User: The target is a SHOCT domain-containing protein from Lachnospiraceae.

Target sequence: MNLLEKIALSAKDVGTTVCTTVKEHGEFANIKLKQLAAERELNELYQKIGKRYVDFVRNGELIETFDVEDLLDEIDPIIDKYETFKREYSKQQAYVRDVYDEKERIKAKREYEKAKEHLAKALEMGILSRDEYEEKIERAKSKVDYFDEIRKIKMQRMLGLITKSEYDEKIKKVLDRNKQKETNDDI

Starting binder: DESEELLEFFLEVAEELIKILKENGDDEKAEKIIRMVDQNIPEMKENGDPDDIGWLFPALYELLDQ

Backbone model:
């Protein structure tokens, strides 16, 4: 089953995390693939025009006129399709960038609220000391407070701009920042 | 499991994009995607969850726009 068929099938199947993610990113990727496929078709036709022109120039006594109207007729609808997919891609790109980040921010806040409930229960049950509780709650809060910075570091790692070791070090510094801030402020 | 299915889907998307980018003569962009895939896939196979694997798609889109 090729990618386009998988995307079409996932659009009909809802109710699982994998199917939802495939639908969201599959539709976006499908637009880009269609844009690039239209571009390939255009390039092939442009090459045919170029070859026909060279043949016309080099064989002037055998070829009376340079005529490419048949190729231009094929090209016109493909240009329209290409421009349509290019515009749709740009719209979806802006959507994915803004909405995906906001969805992840909301998720981080929900995860923090869940962590607060679990840590508070662990403190009440005596599993954690007050000091352990305060340390863990502050570290959990840092993931929300510094969400934008953590997200940028994660993107740098995924793009290969930093190593795994550099990623781990940068994340640790961010997550420990409030602990360092409290120490410095008390001096 | 969900992580393996999502990672397989990402790889299929990346492969199709790499193929058509090379066919269009955009070898530089194709190589950027190949490098990003090679750097991330081993880690995601070992420790990736569906949410982390999902972030590969925004990274892919970022490379396409360069």
């Amino acid at each position: 089953m090729n990618l386009l068929e998988k995307i079409a099938l996932s659009a009909k199947d809802v109710g699982t995390t994998v199917c939802t993610t495939v639908k969201e990113h599959g539709e976006f990727a499908n637009i880009k693939l269609k844009q690039l496929a239209a571009e390939r078709e255009l390039n092939e036709l442009y090459q045919k025009i170029g070859k026909r022109y060279v043949d016309f120039v080099r064989n002037g006594e055998l070829i009376e006129t340079f005529d490419v109207e048949d190729l231009l007729d094929e090209i016109d609808p493909i240009i329209d399709k290409y421009e349509t997919f290019k515009r749709e891609y740009s719209k979806q790109q802006a959507y994915v960038r803004d909405v995906y980040d906001e969805k992840e921010r909301i998720k981080a806040k929900r995860e923090y609220e869940k962590a607060k409930e679990h840590l508070a229960k662990a403190l009440e049950m005596g599993i954690l000391s007050r000091d352990e509780y305060e340390e863990k709650i502050e570290r959990a809060k840092s993931k929300v407070d510094y969400f934008d910075e953590i997200r940028k570091i994660k993107m740098q790692r995924m793009l290969g701009l930093i190593t795994k070791s550099e990623y781990d070090e940068k994340i640790k510094k961010v997550l420990d920042r409030n602990k360092q801030k409290e120490t410095n402020d008390d001096i | 499991d969900e992580s393996e299915e999502l990672l397989e889907f990402f790889l299929e998307v990346a492969e199709e994009l790499i193929k058509i980018l090379k066919e269009n003569g955009d070898d530089e962009k194709a190589e950027k995607i190949i490098r990003m895939v090679d750097q991330n896939i081993p880690e995601m196979k070992e420790n990736g969850d569906p949410d982390d694997i999902g972030w590969l798609f925004p990274a892919l889109y970022e490379l396409l726009d360069q």

All structures and binding outcomes here are computed predictions, not measurements.

The binder's Asn24 hydrogen-bonds to the target's Leu36 backbone and rests against Arg40. If we change asparagine 24 to glutamate, do we lose predicted affinity?

Expert: Yes, it falls. Glu24 forms a salt bridge with Arg40, but that apparently cannot make up for losing the backbone bond and several nonpolar contacts along the first helix.

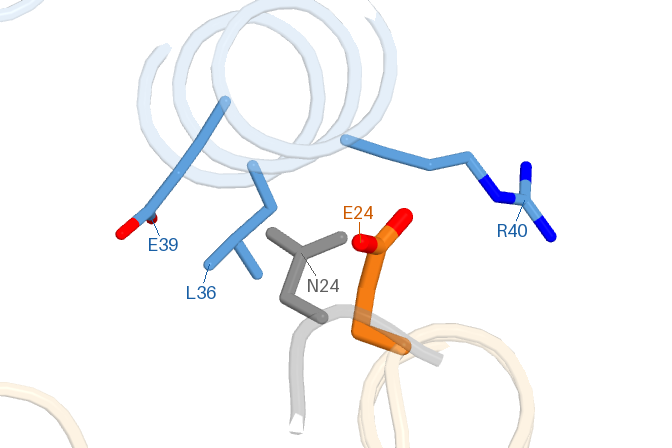
Asparagine 24 to glutamate near the target's Leu36, Glu39 and Arg40, with the old side chain gray, the new orange and target residues blue. The close-ups each come from a single predicted structure, whose polar contacts are dashed; some don't hold up in repeat predictions, and the text doesn't count them.

User: The binder's Met36 grazes the target's Met158. Assess whether methionine 36 to tyrosine is likely to gain or lose predicted affinity.

Expert: Likely neither. The ring packs against Met158, but contacts lost elsewhere, including a salt bridge to the target's Arg157, may offset that. We keep the starting design.

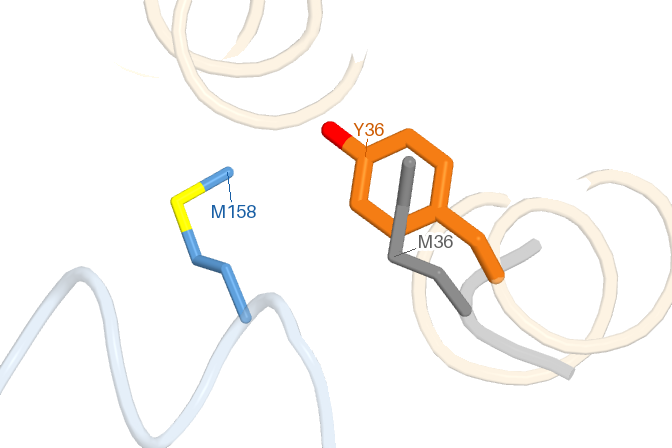
Methionine 36 to tyrosine beside the target's Met158.

User: The binder's Ala59 lightly brushes the target's Met155, Met158 and Leu159. Would one anticipate a drop in predicted affinity from alanine 59 to phenylalanine?

Expert: Yes, weaker binding is predicted. Phe59 meets both methionines, but the binder's Trp55 loses Met155, suggesting that the ring crowds its neighbor.

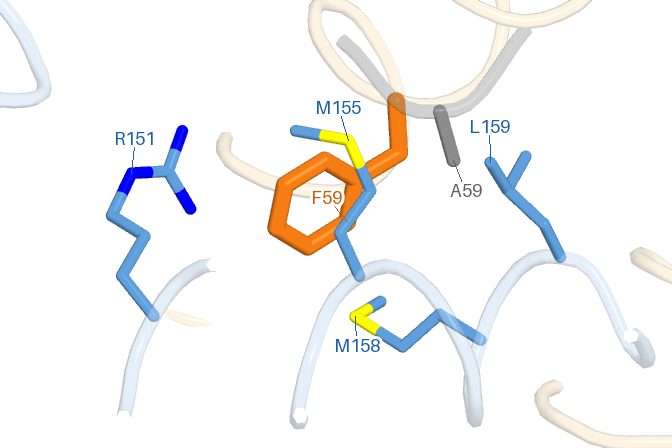
Alanine 59 to phenylalanine near the target's Met155, Met158 and Leu159.

User: The binder's Glu23 forms a salt bridge with the target's Arg40. Would you keep glutamate 23 to glutamine or drop it?

Expert: Either way; predicted binding holds. Gln23 hydrogen-bonds to Arg40 and still lies against it, so the charge seems dispensable. Without a gain, Glu23 stays.

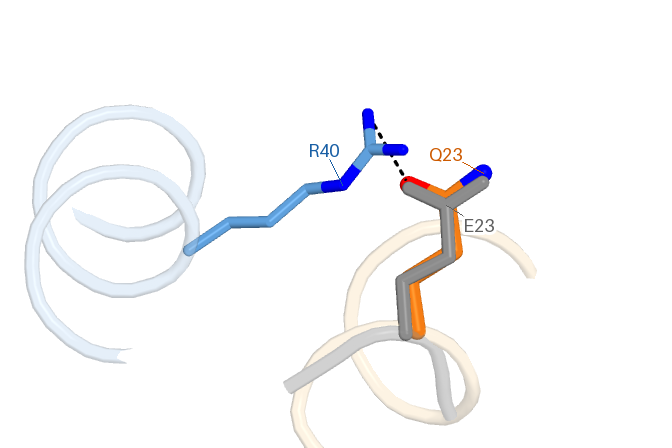
Glutamate 23 to glutamine beside the target's Arg40.

User: The binder's Leu17 contacts the target's Leu33. If we change leucine 17 to phenylalanine, do we lose predicted affinity?

Expert: No, we gain it. Phe17 keeps Leu33 and also reaches the target's Ala29, Lys32 and Leu36. The broad ring probably covers this largely nonpolar stretch of helix more fully. This becomes the best design so far.

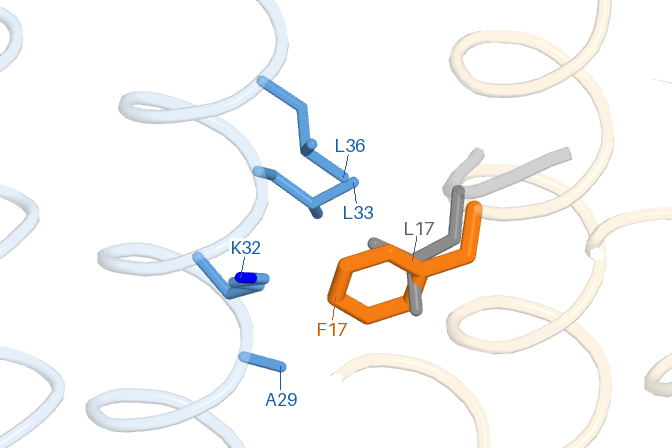
Leucine 17 to phenylalanine among the target's Ala29, Lys32, Leu33 and Leu36.

User: The binder's Phe9 sits against the target's Leu3, Ile7 and Val22, while its Leu64 skims Lys32. Assess the likely effect of phenylalanine 9 to lysine with leucine 64 to lysine.

Expert: It is predicted to lose a great deal of affinity. Lys9 retains only Val22, and Lys64 brings a positive charge close to Lys32. Both lost hydrophobic packing and repulsion are plausible causes, and this pair cannot separate them.

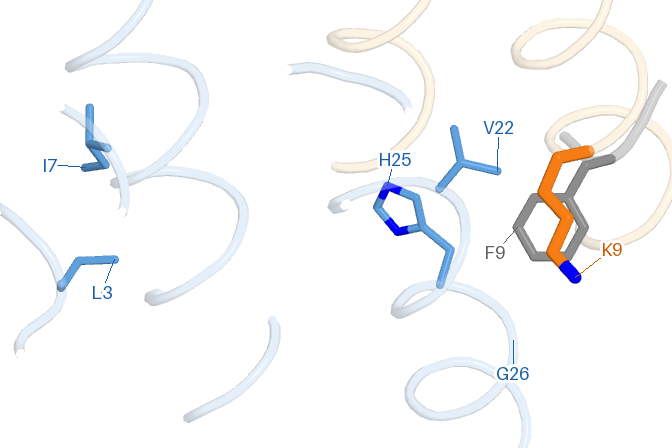
Phenylalanine 9 to lysine near the target's Leu3, Ile7 and Val22.

User: The binder's Asn24 still bonds to the target's Leu36 backbone. Would asparagine 24 to arginine be expected to bind less well than the best design so far?

Expert: Yes, it would. Arg24 pairs with the target's Glu39, but the backbone bond goes, and the binder's Ile20 loses Ala37 and Arg40. With either charge, a salt bridge seems a poor substitute for asparagine's fit.

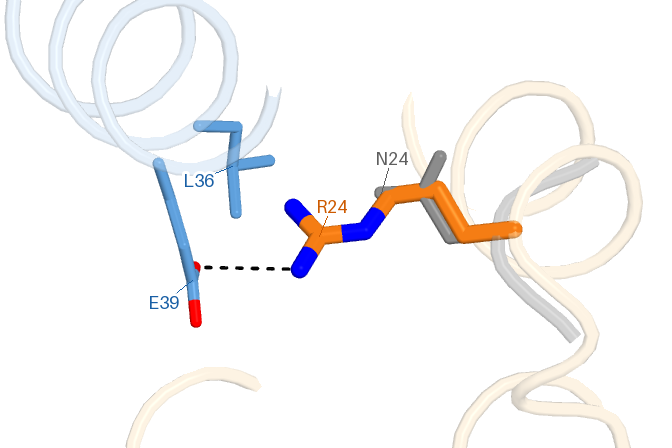
Asparagine 24 to arginine near the target's Leu36 and Glu39, with the old binder overlaid on the new pose.

User: The binder's Lys32 has no stable target contact, and its Pro58 rests on the target's Tyr100. Would you keep lysine 32 to arginine with proline 58 to glutamate?

Expert: Either way; modelled binding is about the same. Arg32 finds no lasting partner, while Glu58 trades Tyr100 for a salt bridge with the target's Arg151, perhaps an even exchange. Neither edit is carried forward.

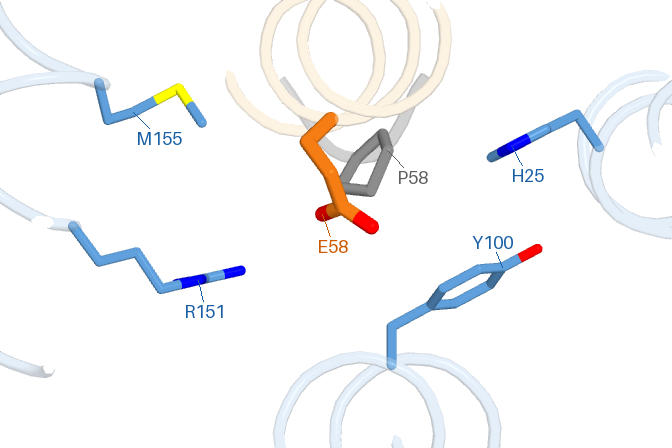
Proline 58 to glutamate near the target's Tyr100 and Arg151.

User: The binder's Glu5 only grazes the target's Ser10 and Val14, and Asn24 contacts Leu36 and Arg40. If we change glutamate 5 to tyrosine and asparagine 24 to tyrosine, do we lose predicted affinity?

Expert: Yes, it drops. Tyr5 reaches the target's Val18 and Val22. Tyr24 lies against Leu36 and Arg40 without the backbone bond, and the binder's Ile20 loses its packing. The earlier replacements make position 24 the likelier cause, though neither edit is isolated.

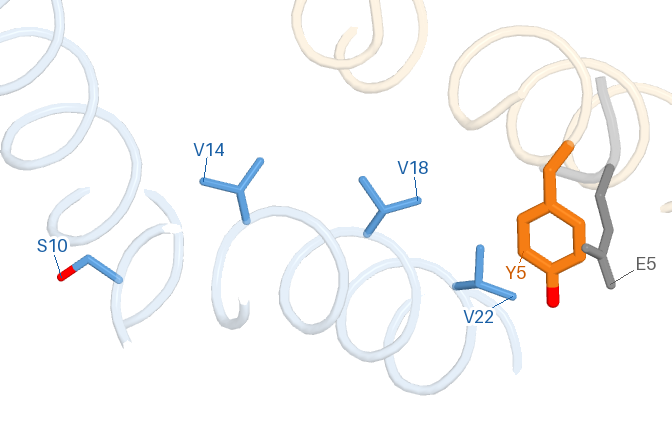
Glutamate 5 to tyrosine near the target's Ser10, Val14, Val18 and Val22.

User: The binder's Ala59 brushes the target's Met155, Met158 and Leu159, while its Tyr61 hydrogen-bonds to His25 and packs against His25 and Phe28. Assess alanine 59 to leucine with tyrosine 61 to valine.

Expert: It is expected to lose affinity. Leu59 packs against all three neighbors, while Val61 touches the target's Phe28 and Tyr89 but gives up His25. That loss could be responsible, as could extra bulk at 59.

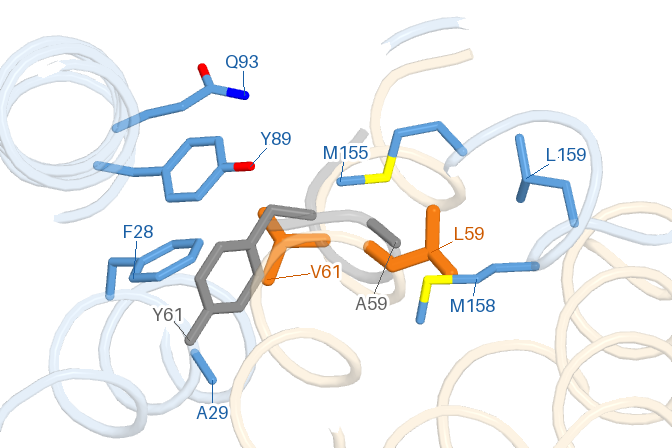
Alanine 59 to leucine and tyrosine 61 to valine, with the target's Phe28, Tyr89, Met155, Met158 and Leu159.

User: The binder's Gly54 scarcely meets the target's His25 and Tyr100, and Pro58 leans on Tyr100. Would one anticipate lower predicted affinity from glycine 54 to aspartate with proline 58 to methionine?

Expert: No; better binding is predicted. Asp54 hydrogen-bonds to His25, packs against Tyr100 and forms a salt bridge with the target's Lys103, despite the like charge of nearby Glu104. Met58 spans the target's Arg97 and Tyr100. Added contacts and the replacement of two helix-weakening residues may both help, though the credit cannot be divided. Both edits join Phe17 in the best design so far.

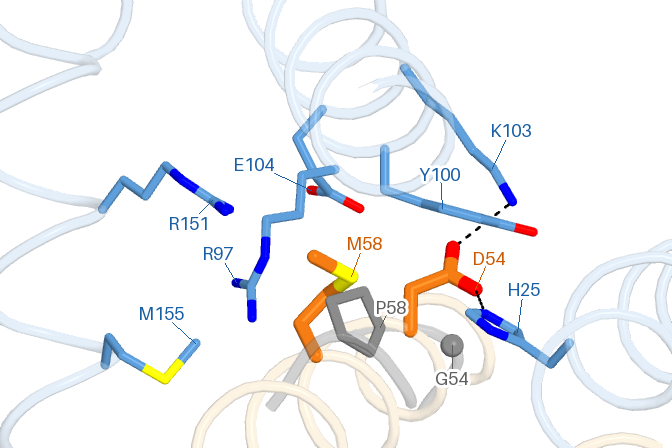
Glycine 54 to aspartate and proline 58 to methionine near the target's His25, Arg97, Tyr100, Lys103 and Glu104.

User: The binder's Leu6 touches the target's Val18 and Thr21. Would you keep leucine 6 to methionine or drop it?

Expert: Either way; predicted binding doesn't shift. Met6 keeps both contacts and adds the target's Thr17, so either nonpolar chain seems adequate. Leu6 stays.

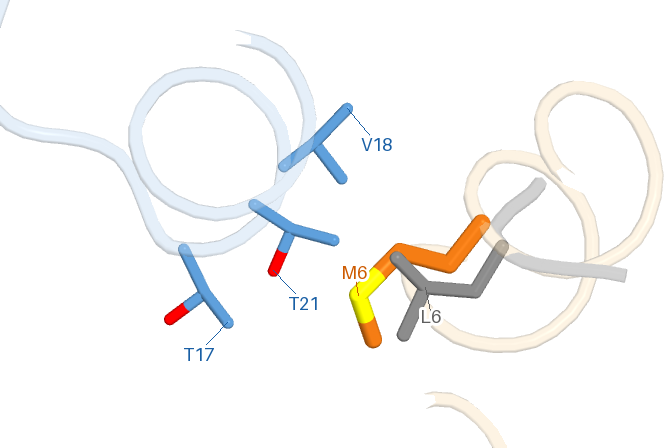
Leucine 6 to methionine beside the target's Thr17, Val18 and Thr21.

User: The binder's Leu63 contacts the target's Leu159, and its Asp65 hydrogen-bonds to Tyr89 and Gln93. If we change leucine 63 to methionine and aspartate 65 to asparagine, do we lose predicted affinity?

Expert: Yes, it falls sharply. Met63 keeps Leu159, and Asn65 still bonds to Gln93, but its side chain now only packs against Tyr89. The binder's Glu16 and Ile20 also lose contacts. Aspartate may be the better hydrogen-bond acceptor here, but these modest changes don't fully explain so large a drop.

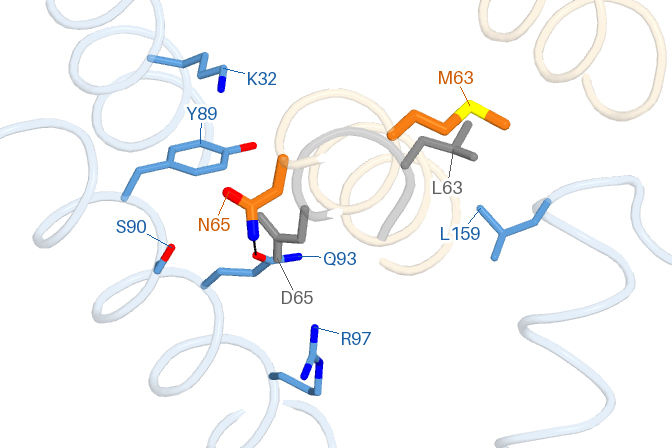
Leucine 63 to methionine and aspartate 65 to asparagine near the target's Tyr89, Gln93 and Leu159.

User: The binder's Phe9 now touches the target's Leu3, Val22 and Gly26, and its Gln39 hydrogen-bonds to the Arg157 backbone. Assess phenylalanine 9 to methionine with glutamine 39 to leucine.

Expert: Affinity is expected to hold. Met9 packs against the target's Ile7 and Val22, while Leu39 exchanges the hydrogen bond for packing on Arg157 and Met158. Position 9 may need nonpolar bulk more than a ring. Neither edit is adopted.

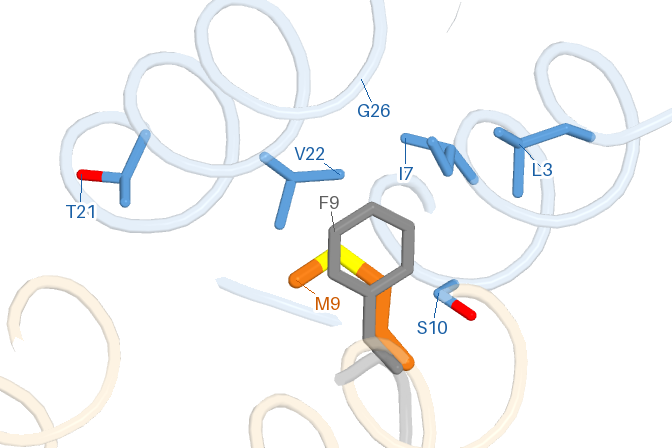
Phenylalanine 9 to methionine near the target's Leu3, Ile7, Val22 and Gly26.

User: The binder's Arg35 has no persistent target contact, and Met36 just reaches the target's Met158. Would one anticipate a loss of predicted affinity from arginine 35 to lysine with methionine 36 to leucine?

Expert: No, comparable binding is predicted. Lys35 stays unpaired and Leu36 only brushes Met158, so these conservative swaps probably matter little. The best design so far stands.

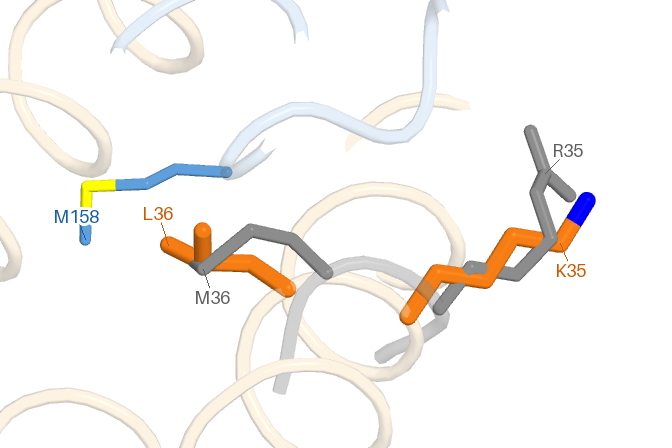
Arginine 35 to lysine and methionine 36 to leucine, with the target's Met158.

User: Which design is best overall, and what does this target want?

Expert: The best carries leucine 17 to phenylalanine, glycine 54 to aspartate and proline 58 to methionine. It is predicted to bind far better than the start, with a confidently modelled interface.

Final binder: DESEELLEFFLEVAEEFIKILKENGDDEKAEKIIRMVDQNIPEMKENGDPDDIDWLFMALYELLDQ

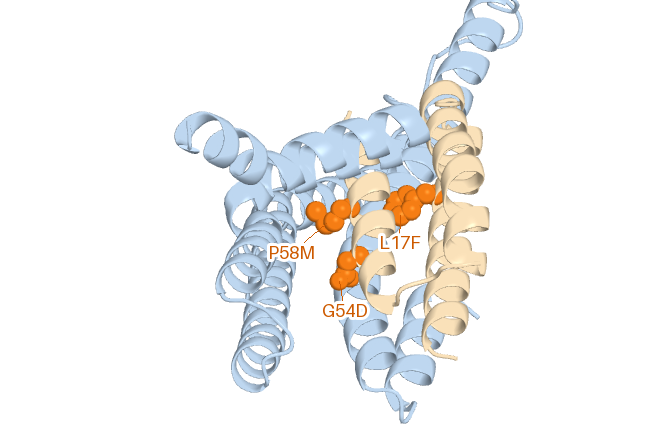
The final complex, with the target pale blue, the binder pale orange and side chains that differ from the start as orange spheres.

On the binder's first helix, the predictions favor an aromatic ring at 17 against the target's Ala29 to Leu36 stretch, nonpolar chains at 6, 9 and 20, and asparagine at 24 for the Leu36 backbone. Position 23 accepts glutamate or glutamine beside the target's Arg40.

On the third helix, they favor Asp54 with Met58 around the target's Tyr100, and small Ala59 near Met155. The best design also retains Trp55 against Met155, Tyr61 against His25, Leu63 against Leu159 and Asp65 bonded to Tyr89 and Gln93. Binder positions 32, 35 and 36 appear tolerant.

The predictions argue against larger residues at 24 or 59 and, from paired edits only, against lysines at 9 and 64, valine at 61, and methionine at 63 with asparagine at 65. Above all, they discourage gaining a new contact at the cost of a neighbor's packing or a well-placed hydrogen bond.